Pro29 is the residue to look at first on this target. It sits in an exposed loop, and four aromatic side chains of the starting binder crowd around it: Tyr20, Phe23 and Phe24 from the first helix and Tyr46 from the second. The target is indole-3-glycerol phosphate synthase, an enzyme of tryptophan biosynthesis, and the binder is a 68-residue minibinder. Both the structures and the binding effects described here were computed, and none of it has been checked at the bench.

Target sequence: MPRYLKGWLKDVVQLSLRRPSFRASRQRPIISLNERILEFNKRNITAIIAEYKRKSPSGLDVERDPIEYSKFMERYAVGLSILTEEKYFNGSYETLRKIASSVSIPILMKDFIVKESQIDDAYNLGADTVLLIVKILTERELESLLEYARSYGMEPLIEINDENDLDIALRIGARFIGINSRDLETLEINKENQRKLISMIPSNVVKVAESGISERNEIEELRKLGVNAFLIGSSLMRNPEKIKEFIL

Starting binder sequence: RPRFDPEELARYKQRQLRRYERFFRRQYSGSRDGSSREAEEAVERYRRLDEAQFELLAEAVEELRRKR

Computed backbone of the complex, before any changes:
Amino acid sequence: MPRYLKGWLKDVVQLSLRRPSFRASRQRPIISLNERILEFNKRNITAIIAEYKRKSPSGLDVERDPIEYSKFMERYAVGLSILTEEKYFNGSYETLRKIASSVSIPILMKDFIVKESQIDDAYNLGADTVLLIVKILTERELESLLEYARSYGMEPLIEINDENDLDIALRIGARFIGINSRDLETLEINKENQRKLISMIPSNVVKVAESGISERNEIEELRKLGVNAFLIGSSLMRNPEKIKEFIL
Amino acid sequence: RPRFDPEELARYKQRQLRRYERFFRRQYSGSRDGSSREAEEAVERYRRLDEAQFELLAEAVEELRRKR
């Protein structure tokens, strides 16, 4: 398990360790993302998690009103993924809070969680679950944060990128796994690696394919491999109407 | 694709309903006059929202399929 983080990833983890708590009171019950994905699967509707992301280390830089985007997506998406990391993604807790008060579909707080108070923040801001990234946490930290999120009634999305990450995720009892085709350190896409990892995940785990999805054909191929949902950011930020093609 | 067990579907809907009940009972637990009634109304509102969202989604998908 490397704990050696470099470049932007080391920086963002350090910023997360110092992230101040946000004082808010949750105004809506948990709406389960992973369970809603299974409802879409039953109805043979493609489960798209629509991501709001203005900026990314891979070069995205898009301006779009977060409330208008989220309300448009509410009709088509299984849920939303809202970036709250400030420096590299230009996200904010305030944006998450506003979105959560505006829509009634599940919300994933997409950030770099390294401490319990960030999970407190997610709950109080109105998110329904959080992302936990295997690559940036020790196995003990990951297990502890998973249990902490579950105490709020959340089922975290556990993000993996390689076989070692998968082994850890399964060992700690992950039920909701995100398979990222992008290596967070190199930013390179490896779709063959993603497909291999998907084949190794038990059928009773809800599987989300992440990164690099821009065409319906990619979604259809991954569905045939047993992927339950598709987290899509850049394509939808550039052209929100594409969700109408993706859900078919 | 995993096949859904009808019993599993019923458990999903019950789990979501229990989340609404638990949250609103806690939110209104300090009220002496109407905590049970207010909680029940809020739970029913969210249950109707869930059903409405699935109805609207089904309509949207059907419309999109017709245009193809």

Beyond Pro29, the site has three other parts. A target helix carrying Glu35, Arg36, Glu39, Phe40, Lys42 and Arg43 faced the binder's first helix and Phe54. A greasy patch made of Ile45, Tyr76, Ile247 and Leu248 took Leu57, Val61 and Leu64 from the second helix. Between them, polar Glu74 and Ser104 lay near Gln53. Each candidate below was built on the working design, meaning the best one so far, which at first was the starting binder.

## Candidate 1: p.Arg1Met + p.Gln53Pro

Arg1, in the N-terminal loop, had no steady contact with the target. Gln53, in the second helix, hydrogen-bonded to target Glu74 and packed against Ser104.

This pair fell far behind in the prediction, so the working design stayed as it was. The model gave no reliable placement for the candidate, so there are no new contacts to read. Proline is a poor fit inside a helix and cannot replace glutamine's side-chain hydrogen bond, which probably hurt, though the two mutations were not separated.

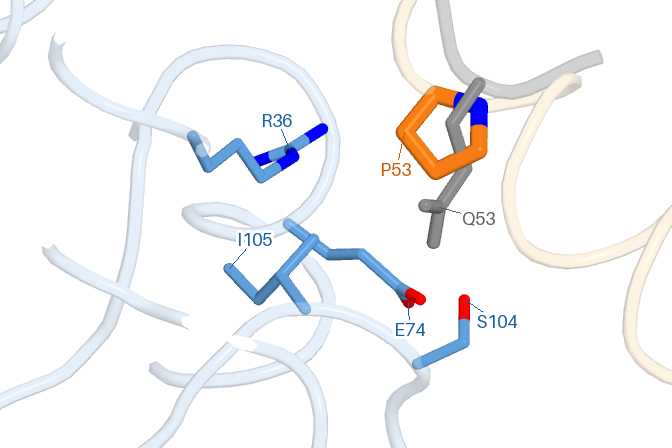
Close-up of p.Gln53Pro, old side chain gray, new one orange, with target residues Arg36, Glu74, Ser104 and Ile105 in blue. Each close-up shows one of several predicted models, with close polar atoms joined by dashes; the text counts only contacts that most of the models share.

## Candidate 2: p.Leu9Ile + p.Val61Ile

Leu9, in the first helix, packed on target Lys42. Val61, in the second, packed on target Ile45.

Predicted affinity was essentially unchanged, and the working design was kept. Both isoleucines held the same contacts as the residues they replaced, while binder Arg65 lost a hydrogen bond to the backbone of target Asn44. Swapping one mid-sized greasy side chain for another probably changed too little to matter.

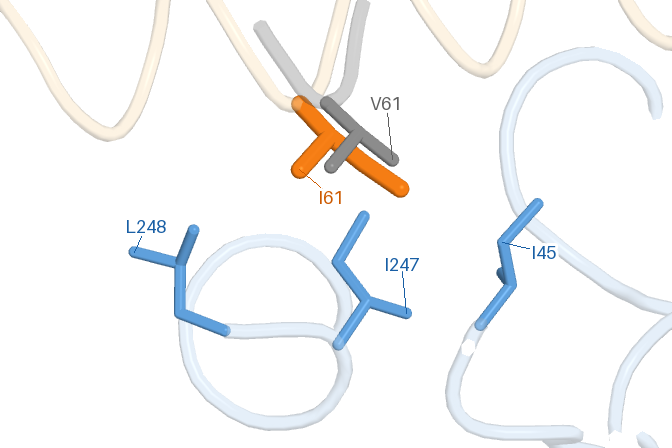
Close-up of p.Val61Ile, with target residues Ile45, Ile247 and Leu248 drawn.

## Candidate 3: p.Gln16Asp + p.Leu64Ala

The side chain of Gln16, mid-way along the first helix, hydrogen-bonded to the backbone of target Ile30 and Ser32. Leu64, near the end of the second helix, packed on Lys244, Ile247 and Leu248.

The candidate is expected to be a much weaker binder, and it was not carried forward. Its pose could not be trusted, so the contacts don't say which mutation did the harm. Both are plausible: aspartate puts a negative charge where a neutral amide had been, and alanine leaves little greasy surface to cover the target's patch.

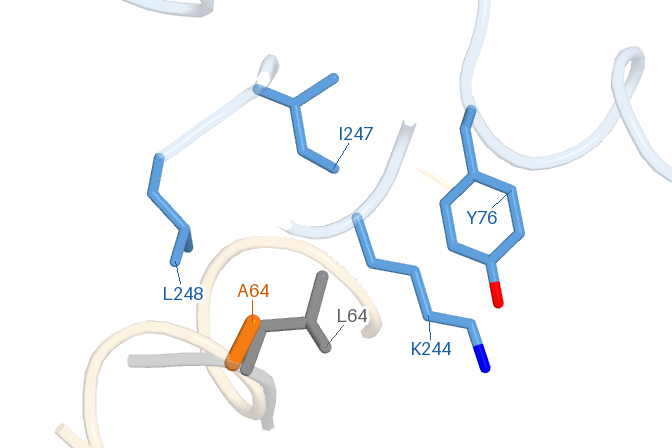
Close-up of p.Leu64Ala, with target residues Tyr76, Lys244, Ile247 and Leu248 drawn.

## Candidate 4: p.Gln16Met + p.Phe24Gln

Gln16 made the same two backbone hydrogen bonds, and Phe24, further along that helix, packed on Pro29.

Again the prediction dropped steeply, and the working design stood. No dependable pose came out. Methionine cannot make glutamine's hydrogen bonds, and glutamine lacks the aromatic face that phenylalanine offered to the proline. Either loss could explain the result, and so could the two together.

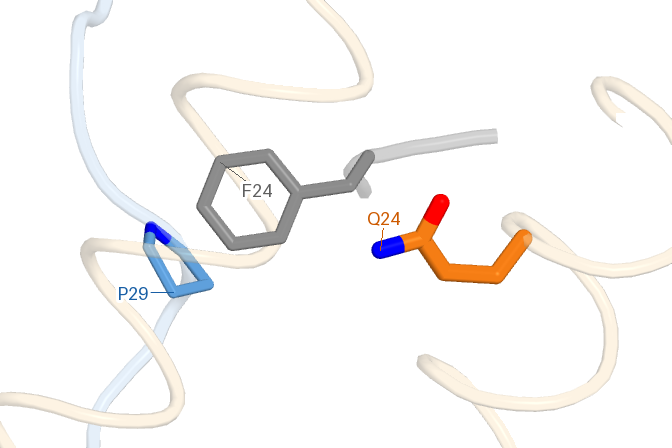
Close-up of p.Phe24Gln, the variant laid onto the earlier design's pose, with target residue Pro29 drawn.

## Candidate 5: p.Arg1Tyr + p.Arg19Phe

Arg1 was still without a steady contact. Arg19, in the first helix, packed on target Ile30 and formed a salt bridge with Glu35.

The pair is predicted to destabilize the complex severely, so the working design did not change. Here the model did show new contacts. Phe19 lay against target Tyr152 and Gly153, away from its old neighbors, and Tyr1 only grazed Asn44 and Arg223. Binder Arg15 also lost its salt bridge with Glu35, while Leu9, Tyr12 and Lys13 picked up other contacts along the target helix. Phenylalanine has no charge to pair with Glu35, which probably contributed to the shift.

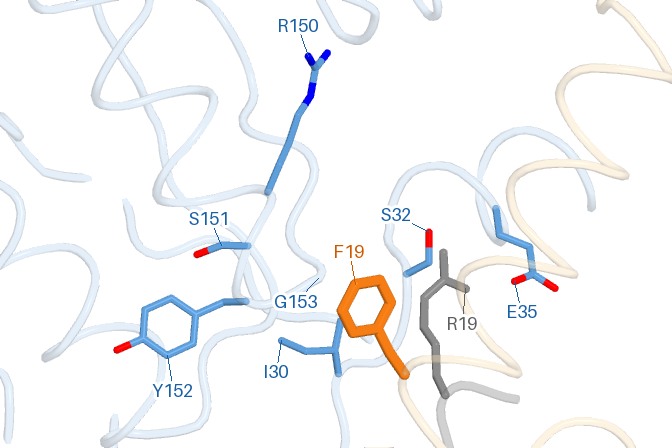
Close-up of p.Arg19Phe, with target residues Ile30, Ser32, Glu35, Arg150, Ser151, Tyr152 and Gly153 drawn.

## Candidate 6: p.Gln53Tyr + p.Phe54Ser

Gln53 bonded to Glu74 and rested on Ser104. Its neighbor Phe54 packed on target Glu39, Phe40 and Arg43.

This candidate came out behind in the prediction, by a clear margin though not a collapse, and was set aside. Tyr53 kept the hydrogen bond to Glu74 and packed on both Glu74 and Ser104. Ser54 kept only a hydrogen bond to Glu39. The likelier cost is the lost packing on Phe40 and Arg43, since serine is small and polar, but the pair was never split.

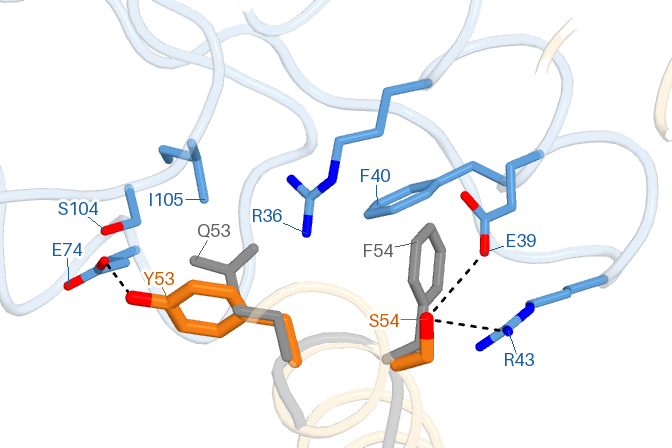
Close-up of p.Gln53Tyr and p.Phe54Ser, with target residues Arg36, Glu39, Phe40, Arg43, Glu74, Ser104 and Ile105 drawn.

## Candidate 7: p.Phe23Ile + p.Val61Ala

Phe23, in the first helix, packed along the target loop at Arg26, Gln27, Arg28 and Pro29. Val61 packed on Ile45.

Predicted affinity fell heavily, leaving the working design in place. The model could not settle on a pose. Both replacements are smaller, and isoleucine also gives up the aromatic ring, so weaker cover of the loop and the greasy patch is a reasonable guess.

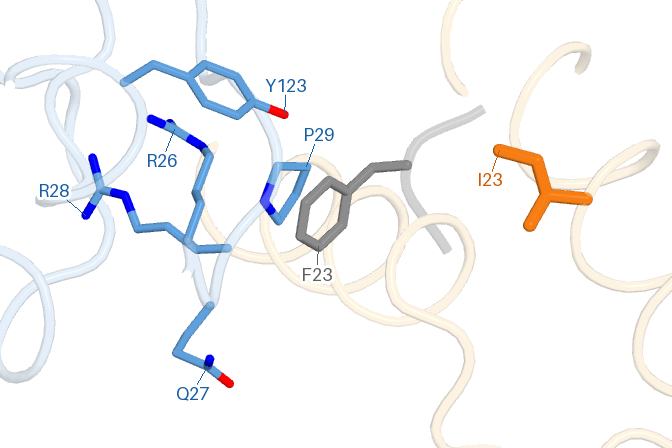
Close-up of p.Phe23Ile, the variant laid onto the earlier design's pose, with target residues Arg26, Gln27, Arg28, Pro29 and Tyr123 drawn.

## Candidate 8: p.Leu9Thr + p.Phe23Trp

Leu9 packed on Lys42, and Phe23 covered the same four loop residues as before.

The candidate is expected to be a weaker binder, plainly but not drastically, and the working design held. Trp23 still packed on Gln27, Arg28 and Pro29 but no longer on Arg26. Thr9 just touched Leu38, and binder Phe4 lost its packing on Lys42, while Tyr12 gained some on target Arg36. Tryptophan's extra bulk may not suit this spot, though the threonine was changed at the same time.

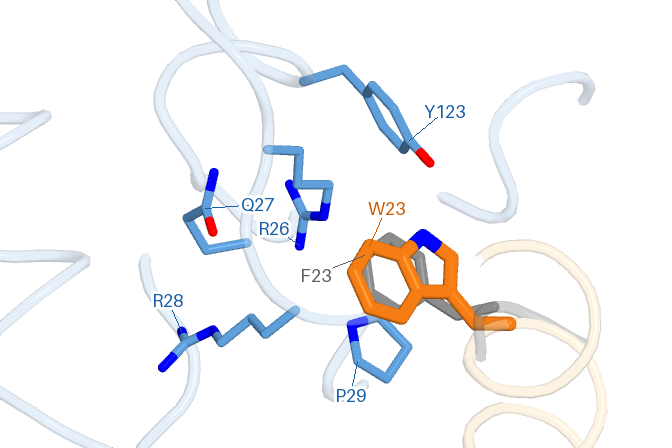
Close-up of p.Phe23Trp, with target residues Arg26, Gln27, Arg28, Pro29 and Tyr123 drawn.

## Candidate 9: p.Gln16Leu + p.Glu59Leu

Gln16 was still hydrogen-bonded to the backbone of Ile30 and Ser32. Glu59, in the second helix, had no steady contact with the target.

By prediction this one is far weaker, and it was dropped. There was no pose worth interpreting. Leucine is about as large as glutamine but cannot hydrogen-bond through its side chain, so the lost polar contacts are the natural suspect, with Glu59 as an untested partner.

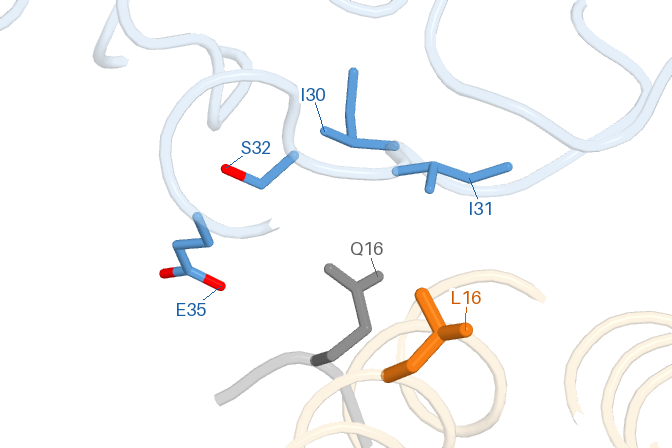
Close-up of p.Gln16Leu, with target residues Ile30, Ile31, Ser32 and Glu35 drawn.

## Candidate 10: p.Phe24Lys + p.Leu64Asn

Phe24 packed on Pro29, and Leu64 on Lys244, Ile247 and Leu248.

The complex is predicted to be strongly destabilized, and the working design was again retained. The model offered no credible placement. Each mutation put a polar or charged side chain where a greasy one had been packing, which probably suited neither place. Their separate shares are unknown.

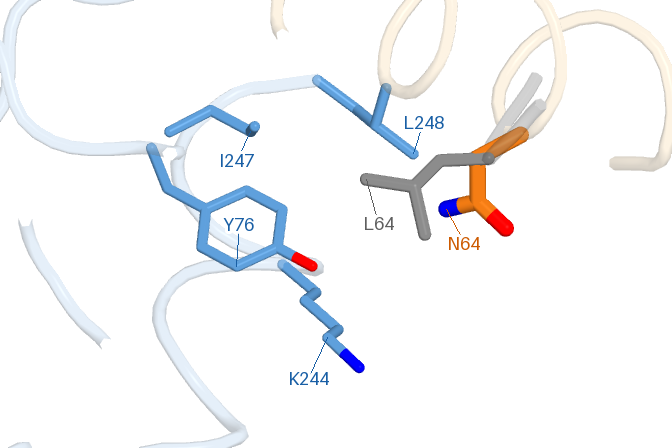
Close-up of p.Leu64Asn, the variant laid onto the earlier design's pose, with target residues Tyr76, Lys244, Ile247 and Leu248 drawn.

## Candidate 11: p.Tyr46Trp + p.Leu64Ile

Tyr46, in the second helix, packed on Pro29 alone. Leu64 had its usual three partners.

This pair came out ahead in the prediction and became the working design. Trp46 packed on Arg28, Pro29, Ile31 and Ser104, and Ile64 kept all three of leucine's contacts. Gln16 also packed on Ile31, and Arg65 traded its hydrogen bond to the Asn44 backbone for packing on Leu248. The wider aromatic surface at position 46 is a likely source of the gain, but the isoleucine arrived with it.

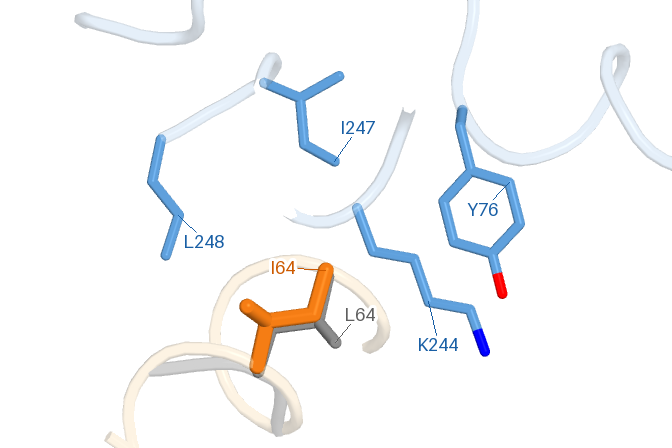
Close-up of p.Leu64Ile, with target residues Tyr76, Lys244, Ile247 and Leu248 drawn.

## Candidate 12: p.Leu9Thr + p.Phe54Trp

In the new working design, Leu9 did little more than brush target Glu39 and Arg43. Phe54 packed on Glu39, Phe40 and Arg43.

The two mutations together are predicted to stabilize the complex, and they were carried forward. Thr9 hydrogen-bonded to Glu39 and packed on it. Trp54 kept all of phenylalanine's contacts and added target Arg36. Elsewhere, Arg68 gained a hydrogen bond to the backbone of Leu248, while Gln53 lost one to the backbone of Ser104 and packed on Glu74. A larger aromatic and a better-matched polar contact may both have helped.

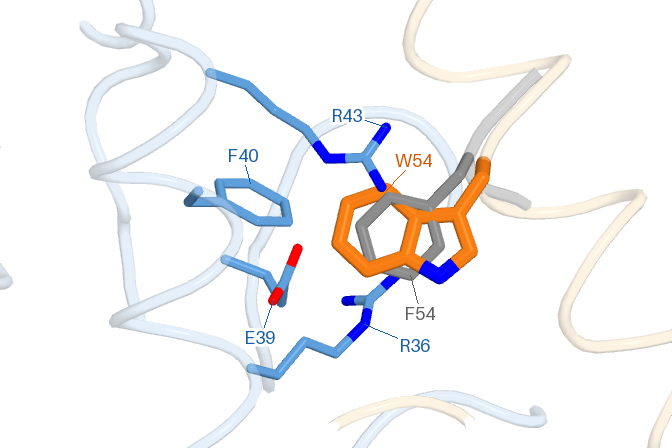
Close-up of p.Phe54Trp, with target residues Arg36, Glu39, Phe40 and Arg43 drawn.

## Candidate 13: p.Ser36Arg + p.Glu62Ala

Ser36 and Glu62, both in the binder's second helix, had no steady contact with the target.

Predicted affinity stayed level, so the working design was not replaced. Neither new side chain found a steady partner, which fits the flat result.

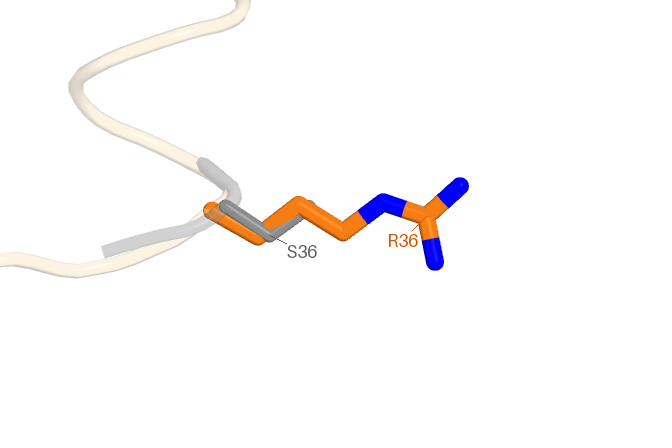
Close-up of p.Ser36Arg, where no target residue is close enough to be drawn.

## Candidate 14: p.Arg3Asn + p.Leu49Arg

Arg3, in the N-terminal loop, had no steady contact, and Leu49, in the second helix, lightly touched Ser104.

No real change was predicted, and the working design remained. Arg49 did hydrogen-bond to Ser104 and pack on it, and Asn3 brushed Lys42. Against that, Gln53 lost its packing on Glu74 and Leu57 its packing on Tyr76. The gains and losses may have canceled out.

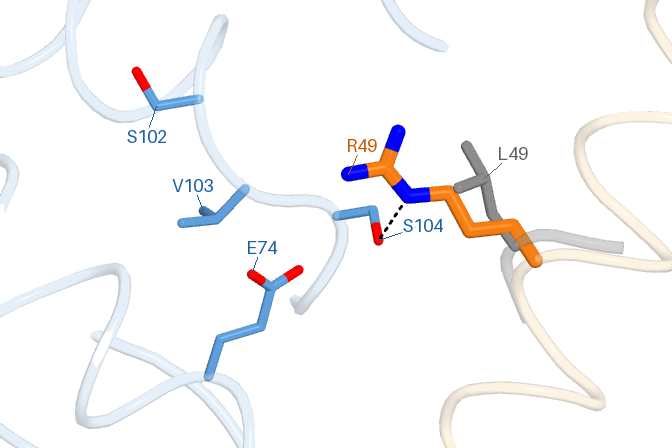
Close-up of p.Leu49Arg, with target residues Glu74, Ser102, Val103 and Ser104 drawn.

## Candidate 15: p.Arg3Asn + p.Gln27Leu

Arg3 was again free of the target. The binder's Gln27, late in the first helix, made slight contact with the target's Arg26 and Gln27.

The prediction put this candidate level with the working design, which was kept. Leu27 made only slight contact with target Arg26, and Asn3 had no steady partner. With so little contact before or after, a flat result is unsurprising.

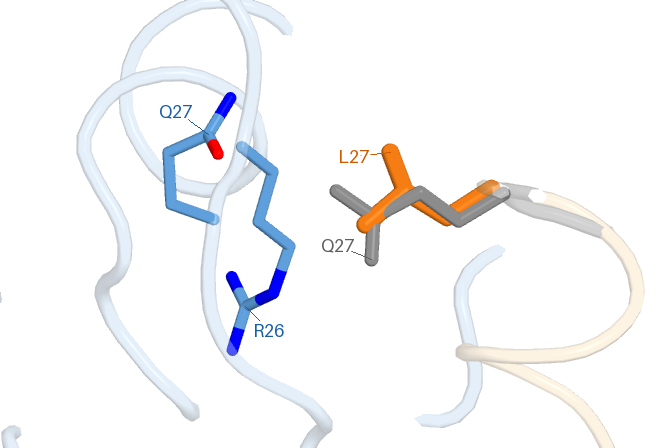
Close-up of p.Gln27Leu, with target residues Arg26 and Gln27 drawn.

## The final design

The best design was therefore the one from candidate 12, carrying p.Leu9Thr, p.Tyr46Trp, p.Phe54Trp and p.Leu64Ile. It is predicted to bind far more strongly than the starting binder.

Final binder sequence: RPRFDPEETARYKQRQLRRYERFFRRQYSGSRDGSSREAEEAVERWRRLDEAQWELLAEAVEEIRRKR

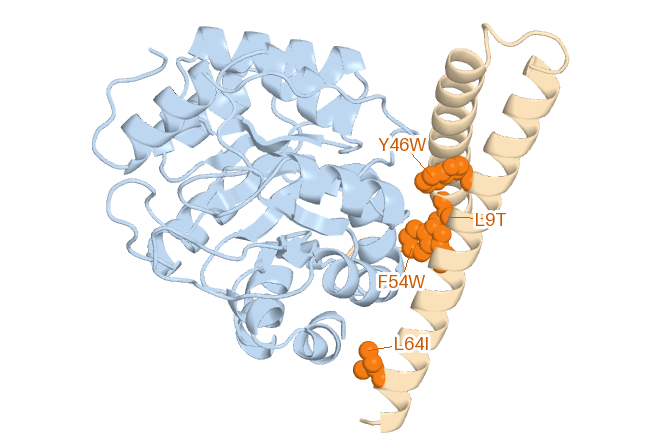
The whole final complex, target pale blue and binder pale orange, with the side chains that differ from the start as orange spheres.

## What this target wants from a binder

Around target Pro29, the predictions favor aromatic side chains. Tryptophan at binder position 46 was part of a gain, and phenylalanine is the safest choice at 23 and 24. At 23, both isoleucine and tryptophan came in losing pairs, so more bulk is not always better. At 24, glutamine and lysine both did too.

Next to that cluster, position 16 appears to need glutamine, whose side chain reaches the backbone of Ile30 and Ser32. Aspartate, methionine and leucine all sat in candidates that fell far behind, though always with a partner mutation. Along the target helix, Arg15 and Arg19 suit the negative charge of Glu35, and Glu8 pairs with Lys42 in the final model. A large aromatic at 54 covers Arg36, Glu39, Phe40 and Arg43, where serine appeared to leave too much bare. Threonine at 9 can bond to Glu39, but it appeared in both a losing and a winning pair, so its own value is unsettled.

On the greasy patch, position 64 favors leucine or isoleucine over alanine or asparagine, and position 61 tolerates valine or isoleucine. Position 53 should stay polar and helix-friendly, so proline is best avoided there. One feature was never tested: binder Arg68 sits near target Arg216, a like-charge pairing that may be worth relieving. Changes at 3, 27, 36, 49 and 62 made little predicted difference, so effort is better spent on the positions above.